A binder at this site on a Planctomycetota acylphosphatase has to cover exposed hydrophobic side chains while satisfying the polar groups between them. The site centres on a helix that presents tyrosine and leucine beside asparagine, serine and a pair of glycines, with arginines at the margins. The binder is a nanobody of 114 residues, numbered sequentially along the chain. All structures and outcomes here are computed, and none has been measured.

Target sequence: MEKTALKVIFSGRVQGVGFRYNVLSLAGGYRISGYVRNLRDGTVELFAQGDESETEAFINAVCRRMDRYIQDQYRTIVPVEPAIKDFRIKY

Starting nanobody: QVQLVESGGGLVQAGGSLRLSCAASGSISSFLFMGWYRQAPGKQRELVAAIINEGDIYYADSVKGRFTLSRDNAKNTVYLQMNSLKPEDTAVYYCNVALGGEYWGQGTQVTVSS

Structure prediction before any mutation:
Amino acid sequence: MEKTALKVIFSGRVQGVGFRYNVLSLAGGYRISGYVRNLRDGTVELFAQGDESETEAFINAVCRRMDRYIQDQYRTIVPVEPAIKDFRIKY
Amino acid sequence: QVQLVESGGGLVQAGGSLRLSCAASGSISSFLFMGWYRQAPGKQRELVAAIINEGDIYYADSVKGRFTLSRDNAKNTVYLQMNSLKPEDTAVYYCNVALGGEYWGQGTQVTVSS
């Protein structure tokens, strides 16, 4: 299976509500690597990579869990980062 | 495979305290995430408190200053100390662990009477 990498920018009431920690909780259930971080402009950046179906399922699960906080999201296909082998909060 | 054993729930008067524990099979020192969610009837499950491998701890605003999360790596156990309990804290509390998989406890009922 080909590896896919996605970057998602979430906007809305997404900082200060446990967004990054909920993402970590979910990440344990998927075969993906990457990171989640708060950005200076008040958004949350999620970078996730793995098998295409796995990566899409993970991002969709994030959207479902955090639905009440997300106003908008922008997904971009990006290059895979082979050096990233785990999933973590990035600061 | 990880199994979680939760304990410490029960009925308590408002203003009282309870200590929840969640014991995991396997080492928790290598976990991605350990935390507690809660769900009251008719409400969405919410994250209450969590610790990540790097040591950072999150608390929901509704529990800051009243709840304390801690861990004992020798016993593979995470604790939620709940002080100054309010009726609004009444819920089923679930331990959640991300460690090469996502694992949930069975849930433990916490009931706070006014």

In the starting model, nanobody residues Leu32, Phe33, Leu47, Ile52 and Tyr58 gather around target Tyr21 and Leu24. Framework Tyr37 hydrogen-bonds to target Asn22, Ser25 and Arg65, and CDR3 meets the backbone of target Gly28. Each mutant is built on, and compared with, the best design so far, called the working design.

The Leu32Met mutant is expected to bind more strongly than the starting nanobody and becomes the working design. This CDR1 side chain rests against target Leu24 both before and after the replacement. Unbranched methionine may adapt more easily to the surface, but the contacts themselves do not explain the gain.

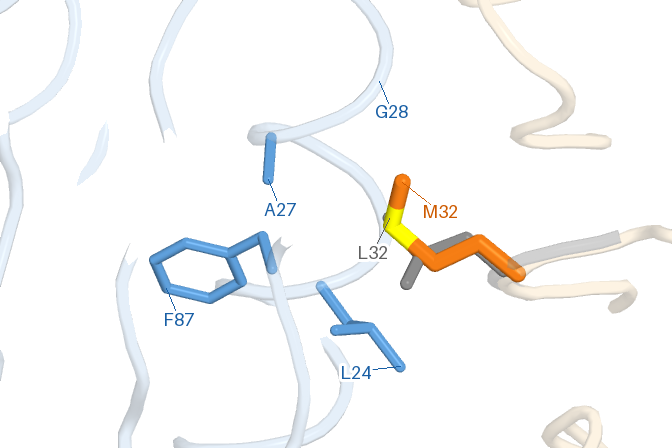
Leu32Met is shown with the old side chain in gray, the new one in orange, and target Leu24, Ala27, Gly28 and Phe87 in blue. Dashes in these pictures mark polar contacts in a single prediction; the text goes by what most predictions agree on, which may be fewer bonds.

Predicted binding by Phe33Trp + Ala98Met falls far behind that of the working design, and the mutant cannot be placed reliably on the target. In the working design, Phe33 of CDR1 lies against target Tyr21, Leu24 and Ser25, while Ala98 of CDR3 grazes the same helix. Both replacements add bulk, so crowding is plausible, although neither can be blamed alone.

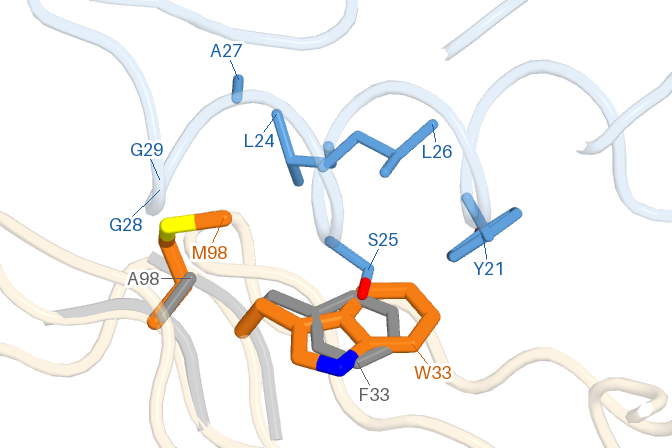
Phe33Trp + Ala98Met is laid onto the earlier design's pose, beside target Tyr21 and Leu24 through Gly29.

Following Tyr58Phe + Gly101Leu, the modelled complex shows impaired binding, and the pair is dropped. Phenylalanine in CDR2 keeps the tyrosine's contacts with target Val17, Gly18 and Tyr21, and leucine in CDR3 keeps the backbone hydrogen bond to target Gly28. The cost could lie in the missing hydroxyl or in the leucine side chain, but the unchanged contacts do not say which.

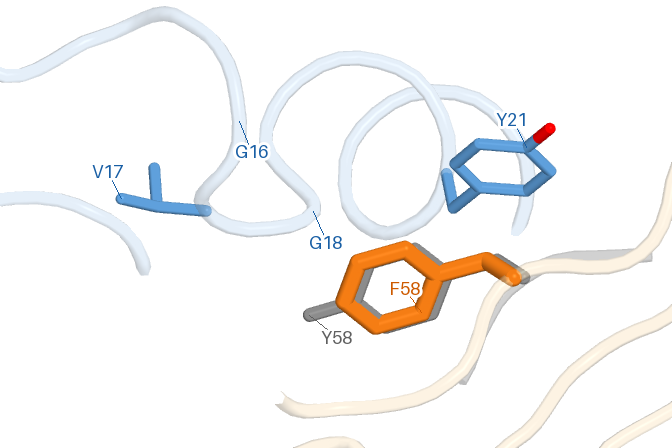
Tyr58Phe is shown beside target Gly16, Val17, Gly18 and Tyr21.

The Ile57Tyr + Tyr58Arg mutant is predicted to bind far more weakly than the working design, and it yields no dependable bound structure. Nanobody Ile57 makes only marginal contact with target Tyr21, whereas its neighbour Tyr58 covers target Val17, Gly18 and Tyr21. Exchanging that ring for a charged chain probably suits this largely nonpolar patch poorly, though the larger residue at 57 may contribute.

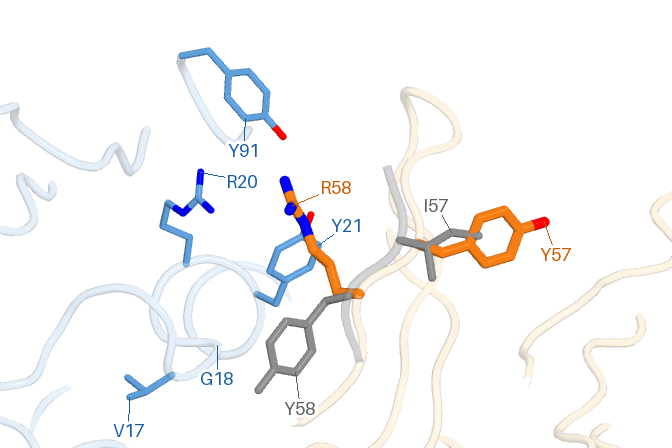
Ile57Tyr + Tyr58Arg is laid onto the earlier design's pose, near target Val17, Gly18, Arg20, Tyr21 and Tyr91.

Computed binding by Glu54Asp + Glu102Thr surpasses that of the working design, and both replacements are carried forward. In CDR2, residue 54 shifts from a glancing contact with target Arg88 to an equally light one with Tyr91. In CDR3, Glu102 lies against target Gly28 and bonds to its backbone, whereas Thr102 hydrogen-bonds to the backbone of target Ser25 and Gly29. Nanobody Asp56 also gains a hydrogen bond to target Tyr21. A short polar residue may fit the exposed backbone at the helix end better, but its effect is not separated from that of Asp54.

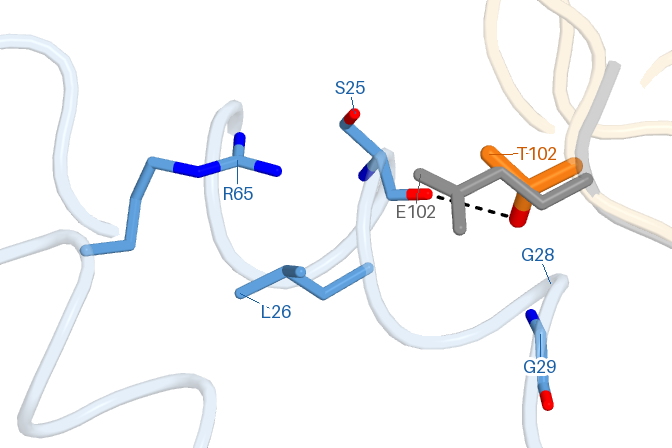
Glu102Thr is shown with target Ser25, Leu26, Gly28, Gly29 and Arg65.

Following Ile52Leu + Gly101Lys, the complex shows greatly impaired binding in the prediction, and the working design stands. Leu52 in CDR2 still meets target Tyr21, Leu24 and Ile89, and Lys101 preserves the backbone bond to target Gly28. Elsewhere, framework Tyr37 loses its packing against target Asn22. This suggests that one or both replacements alter how the nanobody is seated, even though their own partners stay the same.

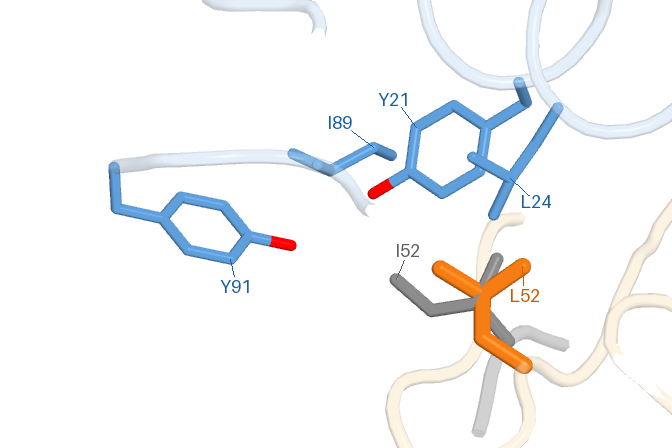
Ile52Leu is shown among target Tyr21, Leu24, Ile89 and Tyr91.

The Ile52Arg mutant is expected to bind much more weakly than the working design, and its position on the target is unresolved. Nanobody Ile52 occupies a hydrophobic patch formed by target Tyr21, Leu24 and Ile89. Arginine is probably too long for this space, and burying its charge there would mean shedding water with little compensation.

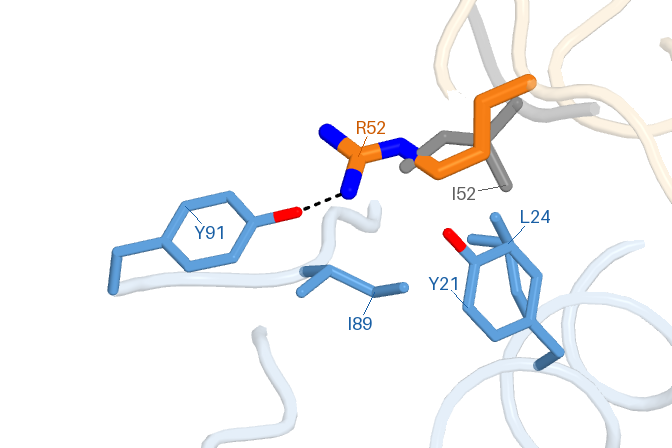
Ile52Arg is shown with target Tyr21, Leu24, Ile89 and Tyr91.

Modelled binding by Gly101Arg + Thr102Glu trails that of the working design by a wide margin, so neither replacement is kept. Arg101 retains the backbone bond to target Gly28. The restored Glu102 trades threonine's bonds for hydrogen bonds to target Ser25 and the Gly28 backbone, plus a salt bridge to Arg65. Nanobody Gln44 gains a bond to target Arg68, but nanobody Ile52 loses contact with target Ile89. Added polar contacts thus need not improve a design, perhaps because exposed ones repay little of any lost hydrophobic packing.

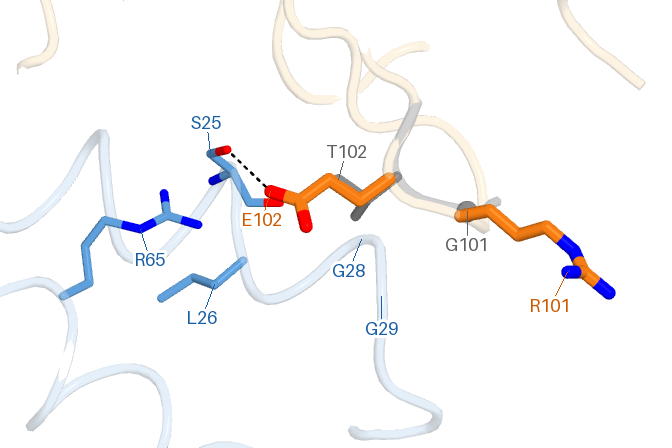
Gly101Arg + Thr102Glu is shown beside target Ser25, Leu26, Gly28, Gly29 and Arg65.

Following Met32Leu, predicted binding is essentially unchanged, and methionine stays. The restored leucine touches target Ala27 as well as Leu24, and nanobody Ala98 settles against target Ser25. Methionine's earlier advantage does not reappear, which suggests that it depends on the surrounding sequence and that either hydrophobic residue can serve.

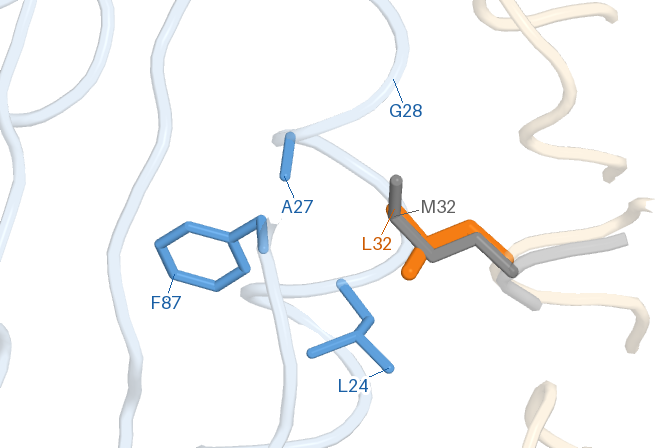
Met32Leu is shown with target Leu24, Ala27, Gly28 and Phe87.

The Tyr58Ser mutant is predicted to bind more weakly than the working design and is set aside. Serine still reaches target Tyr21 but leaves Val17 and Gly18 uncovered. Target Tyr21 also loses its packing with nanobody Leu47 and its hydrogen bond to nanobody Asp56. The large ring at 58 therefore appears both to cover the target loop and to support neighbouring contacts.

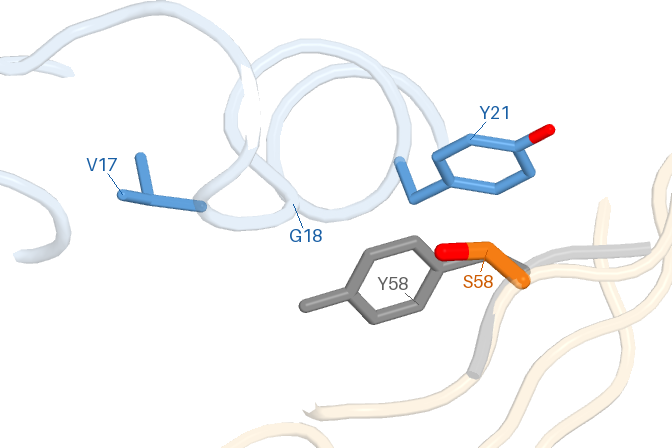
Tyr58Ser is shown beside target Val17, Gly18 and Tyr21.

Computed binding by Tyr58Pro falls far short of that of the working design, and tyrosine is retained. Like serine, proline keeps only the contact with target Tyr21. Nanobody Ile52 parts from target Ile89, and nanobody Asp56 loses its bond to target Tyr91. New contacts from Met32 to target Phe87 and from Gln44 to target Arg68 do not compensate. Proline lacks a backbone NH and restricts the chain, so it may distort CDR2 in addition to removing the aromatic surface.

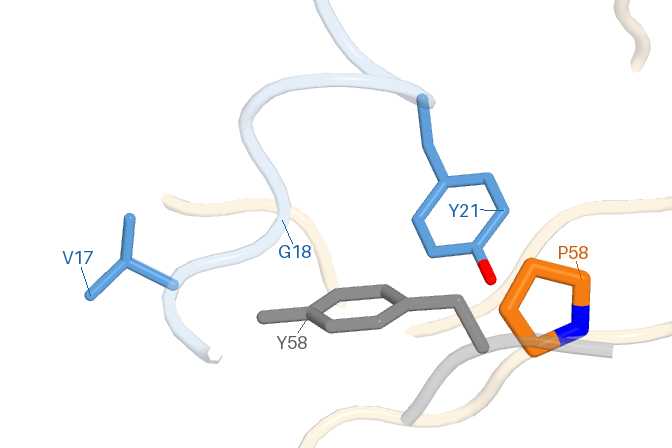
Tyr58Pro is shown beside target Val17, Gly18 and Tyr21.

Following Ile52Val + Asp56Ser, the modelled complex shows improved binding, and this mutant becomes the working design. Valine gives up target Ile89 but stays against Tyr21 and Leu24, while serine keeps the aspartate's hydrogen bonds to target Tyr21 and Tyr91. Nanobody Met32 now also reaches target Ala27 and Phe87, and nanobody Asn53 bonds to the backbone of that phenylalanine. The smaller side chains may let CDR1 and CDR2 settle closer to the target, although the credit belongs to the pair.

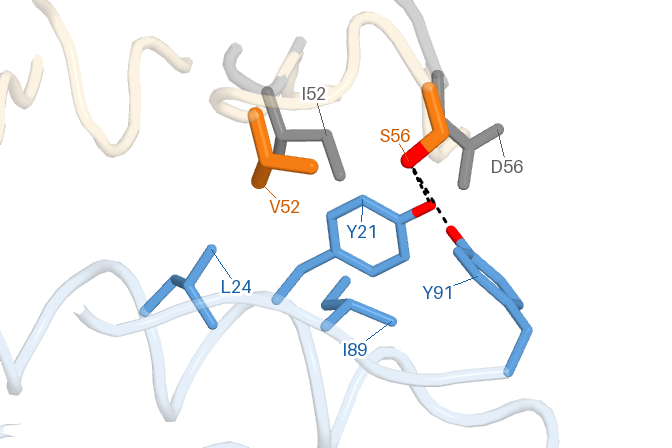
Ile52Val + Asp56Ser is shown among target Tyr21, Leu24, Ile89 and Tyr91.

The Val52Tyr + Ala98Ser mutant is expected to bind far more weakly than the working design, and no trustworthy arrangement of the complex emerges. Tyrosine probably overfills the space that valine occupies against target Tyr21 and Leu24. Serine at 98 also brings a hydroxyl close to the target helix, and its share in the loss is unknown.

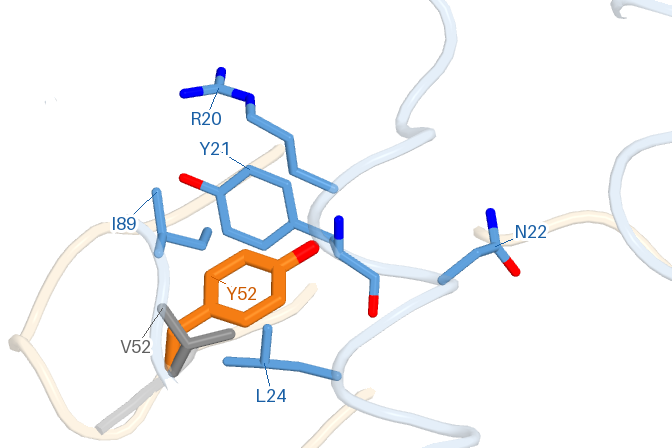
Val52Tyr is laid onto the earlier design's pose, near target Arg20, Tyr21, Asn22, Leu24 and Ile89.

Predicted binding by Val52Phe + Ile57Phe lags far behind that of the working design, again without a reliable placement. Rings replace both the valine against target Tyr21 and Leu24 and the isoleucine that skims Tyr21. Position 57 may play a part, but the result is consistent with hydrophobicity alone being insufficient at 52.

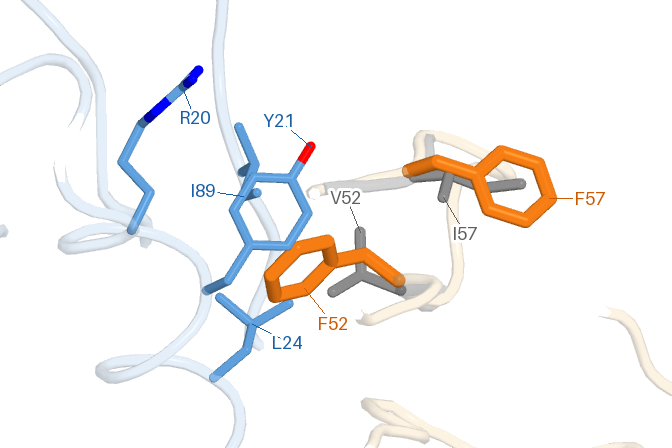
Val52Phe + Ile57Phe is laid onto the earlier design's pose, near target Arg20, Tyr21, Leu24 and Ile89.

Following Val52Leu, computed binding is severely impaired, and valine stays. Leucine regains target Ile89 while keeping Tyr21 and Leu24, yet nanobody Met32 loses target Ala27. Hydrogen bonds that the working design makes from Asn53 to the target Phe87 backbone and from Asp54 to target Tyr91 also disappear. Because isoleucine is the same size and is tolerated, shape is the likely cause: leucine branches farther from the backbone and may hold the loop away. This replacement also points to leucine as a liability in Ile52Leu + Gly101Lys.

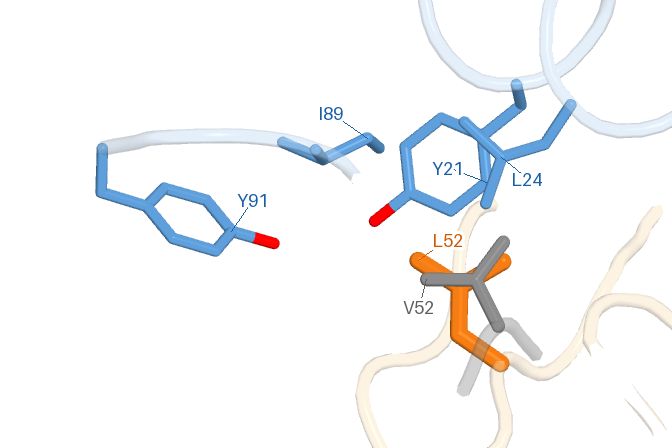
Val52Leu is shown among target Tyr21, Leu24, Ile89 and Tyr91.

The Gly101Lys mutant is predicted to bind on par with the working design, which keeps its glycine. The hydrogen bond to target Gly28 runs between backbones and survives the added side chain. Lysine is thus tolerated in this background, though that does not clear leucine or arginine, which appear here only alongside other replacements.

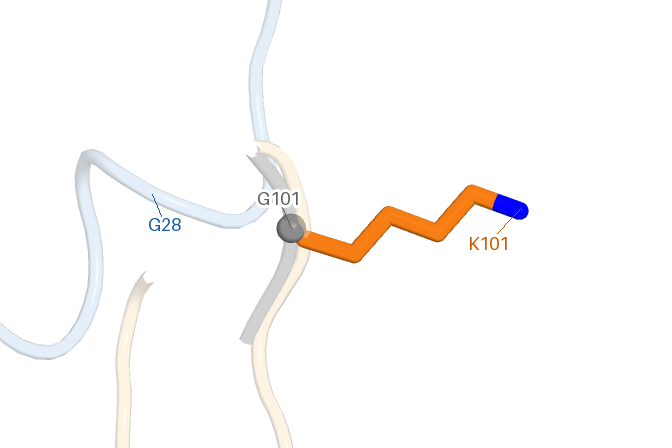
Gly101Lys is shown beside target Gly28.

Modelled binding by Gly100Gln resembles that of the working design, and the replacement is not adopted. Either residue at this CDR3 position only brushes target Gly28, and a new contact between nanobody Ala98 and target Ser25 brings no evident benefit. The glutamine probably remains mostly in solvent.

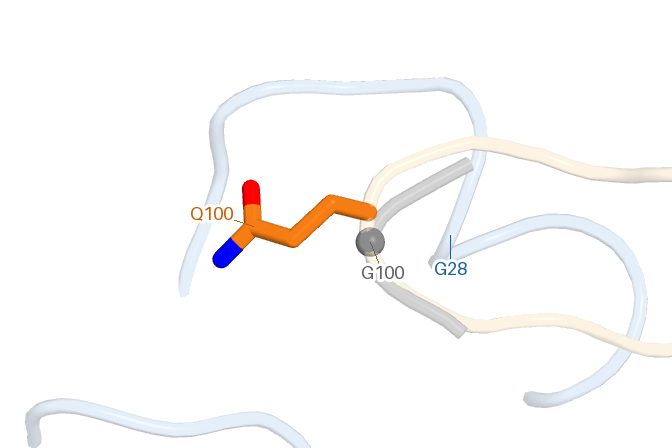
Gly100Gln is shown beside target Gly28.

Following Val52Thr + Ser56Gln, the complex shows weaker predicted binding, and the pair is discarded. Threonine keeps valine's contacts with target Tyr21 and Leu24, but glutamine merely leans on target Tyr91, giving up serine's hydrogen bonds to Tyr21 and Tyr91. Nanobody Met32 loses target Ala27 and Phe87, and nanobody Asn53 loses its backbone partner. A hydroxyl on the hydrophobic patch, an overlong side chain at 56, or both could be responsible.

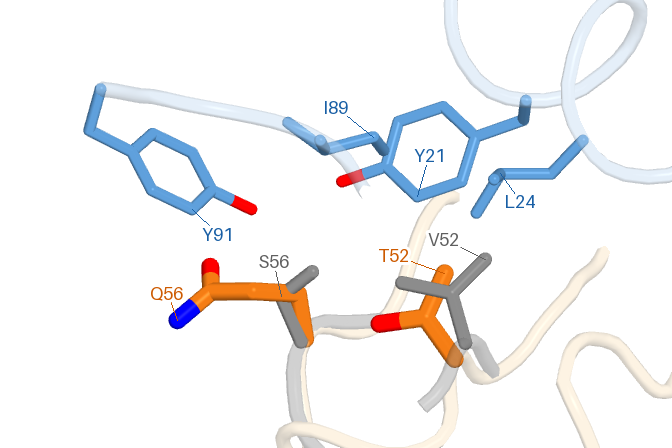
Val52Thr + Ser56Gln is shown among target Tyr21, Leu24, Ile89 and Tyr91.

The Asp54Lys mutant is expected to bind more weakly than the working design, so aspartate is retained. Aspartate hydrogen-bonds to target Tyr91, whereas lysine places a positive charge near target Arg88. Nanobody Asn53 loses its bond to the target Phe87 backbone, although framework Tyr37 gains packing against target Ser25. Charge repulsion and the lost hydrogen bonds are the likely causes.

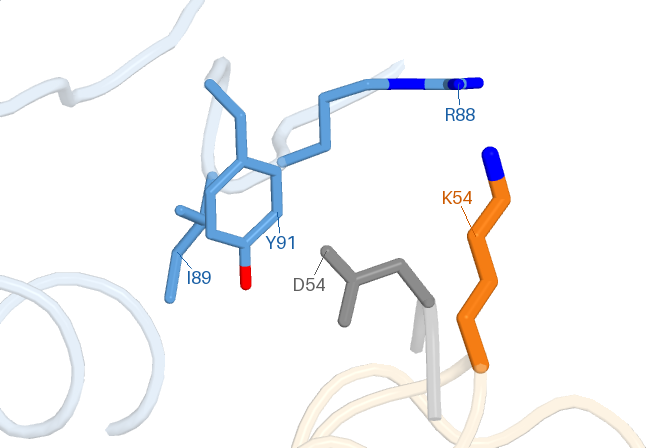
Asp54Lys is shown with target Arg88, Ile89 and Tyr91.

The best design overall is Leu32Met + Ile52Val + Glu54Asp + Asp56Ser + Glu102Thr. Its predicted binding is far better than that of the starting nanobody, and its interface is modelled with confidence.

Final nanobody: QVQLVESGGGLVQAGGSLRLSCAASGSISSFMFMGWYRQAPGKQRELVAAIVNDGSIYYADSVKGRFTLSRDNAKNTVYLQMNSLKPEDTAVYYCNVALGGTYWGQGTQVTVSS

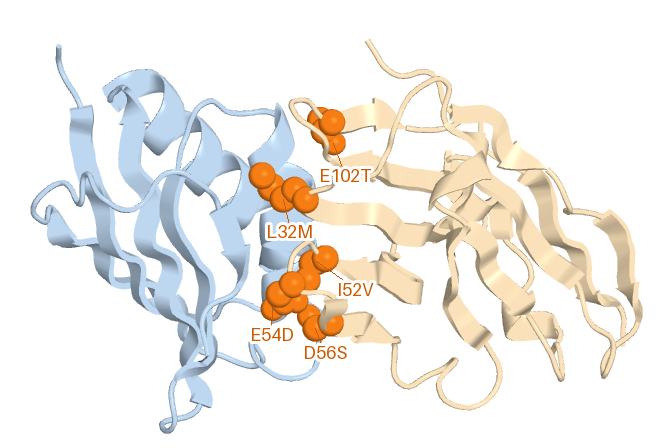
The whole final complex is shown with the target in pale blue, the nanobody in pale orange, and the side chains that differ from the start as orange spheres.

For this target, the predictions favor a closely fitted hydrophobic cover over Tyr21 and Leu24. The nanobody supplies it with methionine or leucine at 32, Phe33, Leu47, a compact β-branched hydrophobic residue at 52, and Tyr58, whose ring extends over target Val17 and Gly18. Around this core they favor short polar side chains: Asn53 toward the target Phe87 backbone, Asp54 and Ser56 toward target Tyr91, and Thr102 toward the backbone at the helix end. Nanobody Tyr37 and Asn96 hydrogen-bond to the helix, though neither is varied here. Position 101 binds through its backbone and accepts lysine, and position 100 accepts glutamine, both without predicted gain.

The predictions disfavor leucine or arginine at nanobody position 52, serine or proline at 58, and a positive charge at 54 beside target Arg88. On the less direct evidence of paired replacements, they also disfavor aromatic rings at 52 and added bulk at 33 and 98 together. Overall, they favor side chains that preserve their neighbours' contacts over those that add a contact at their neighbours' expense.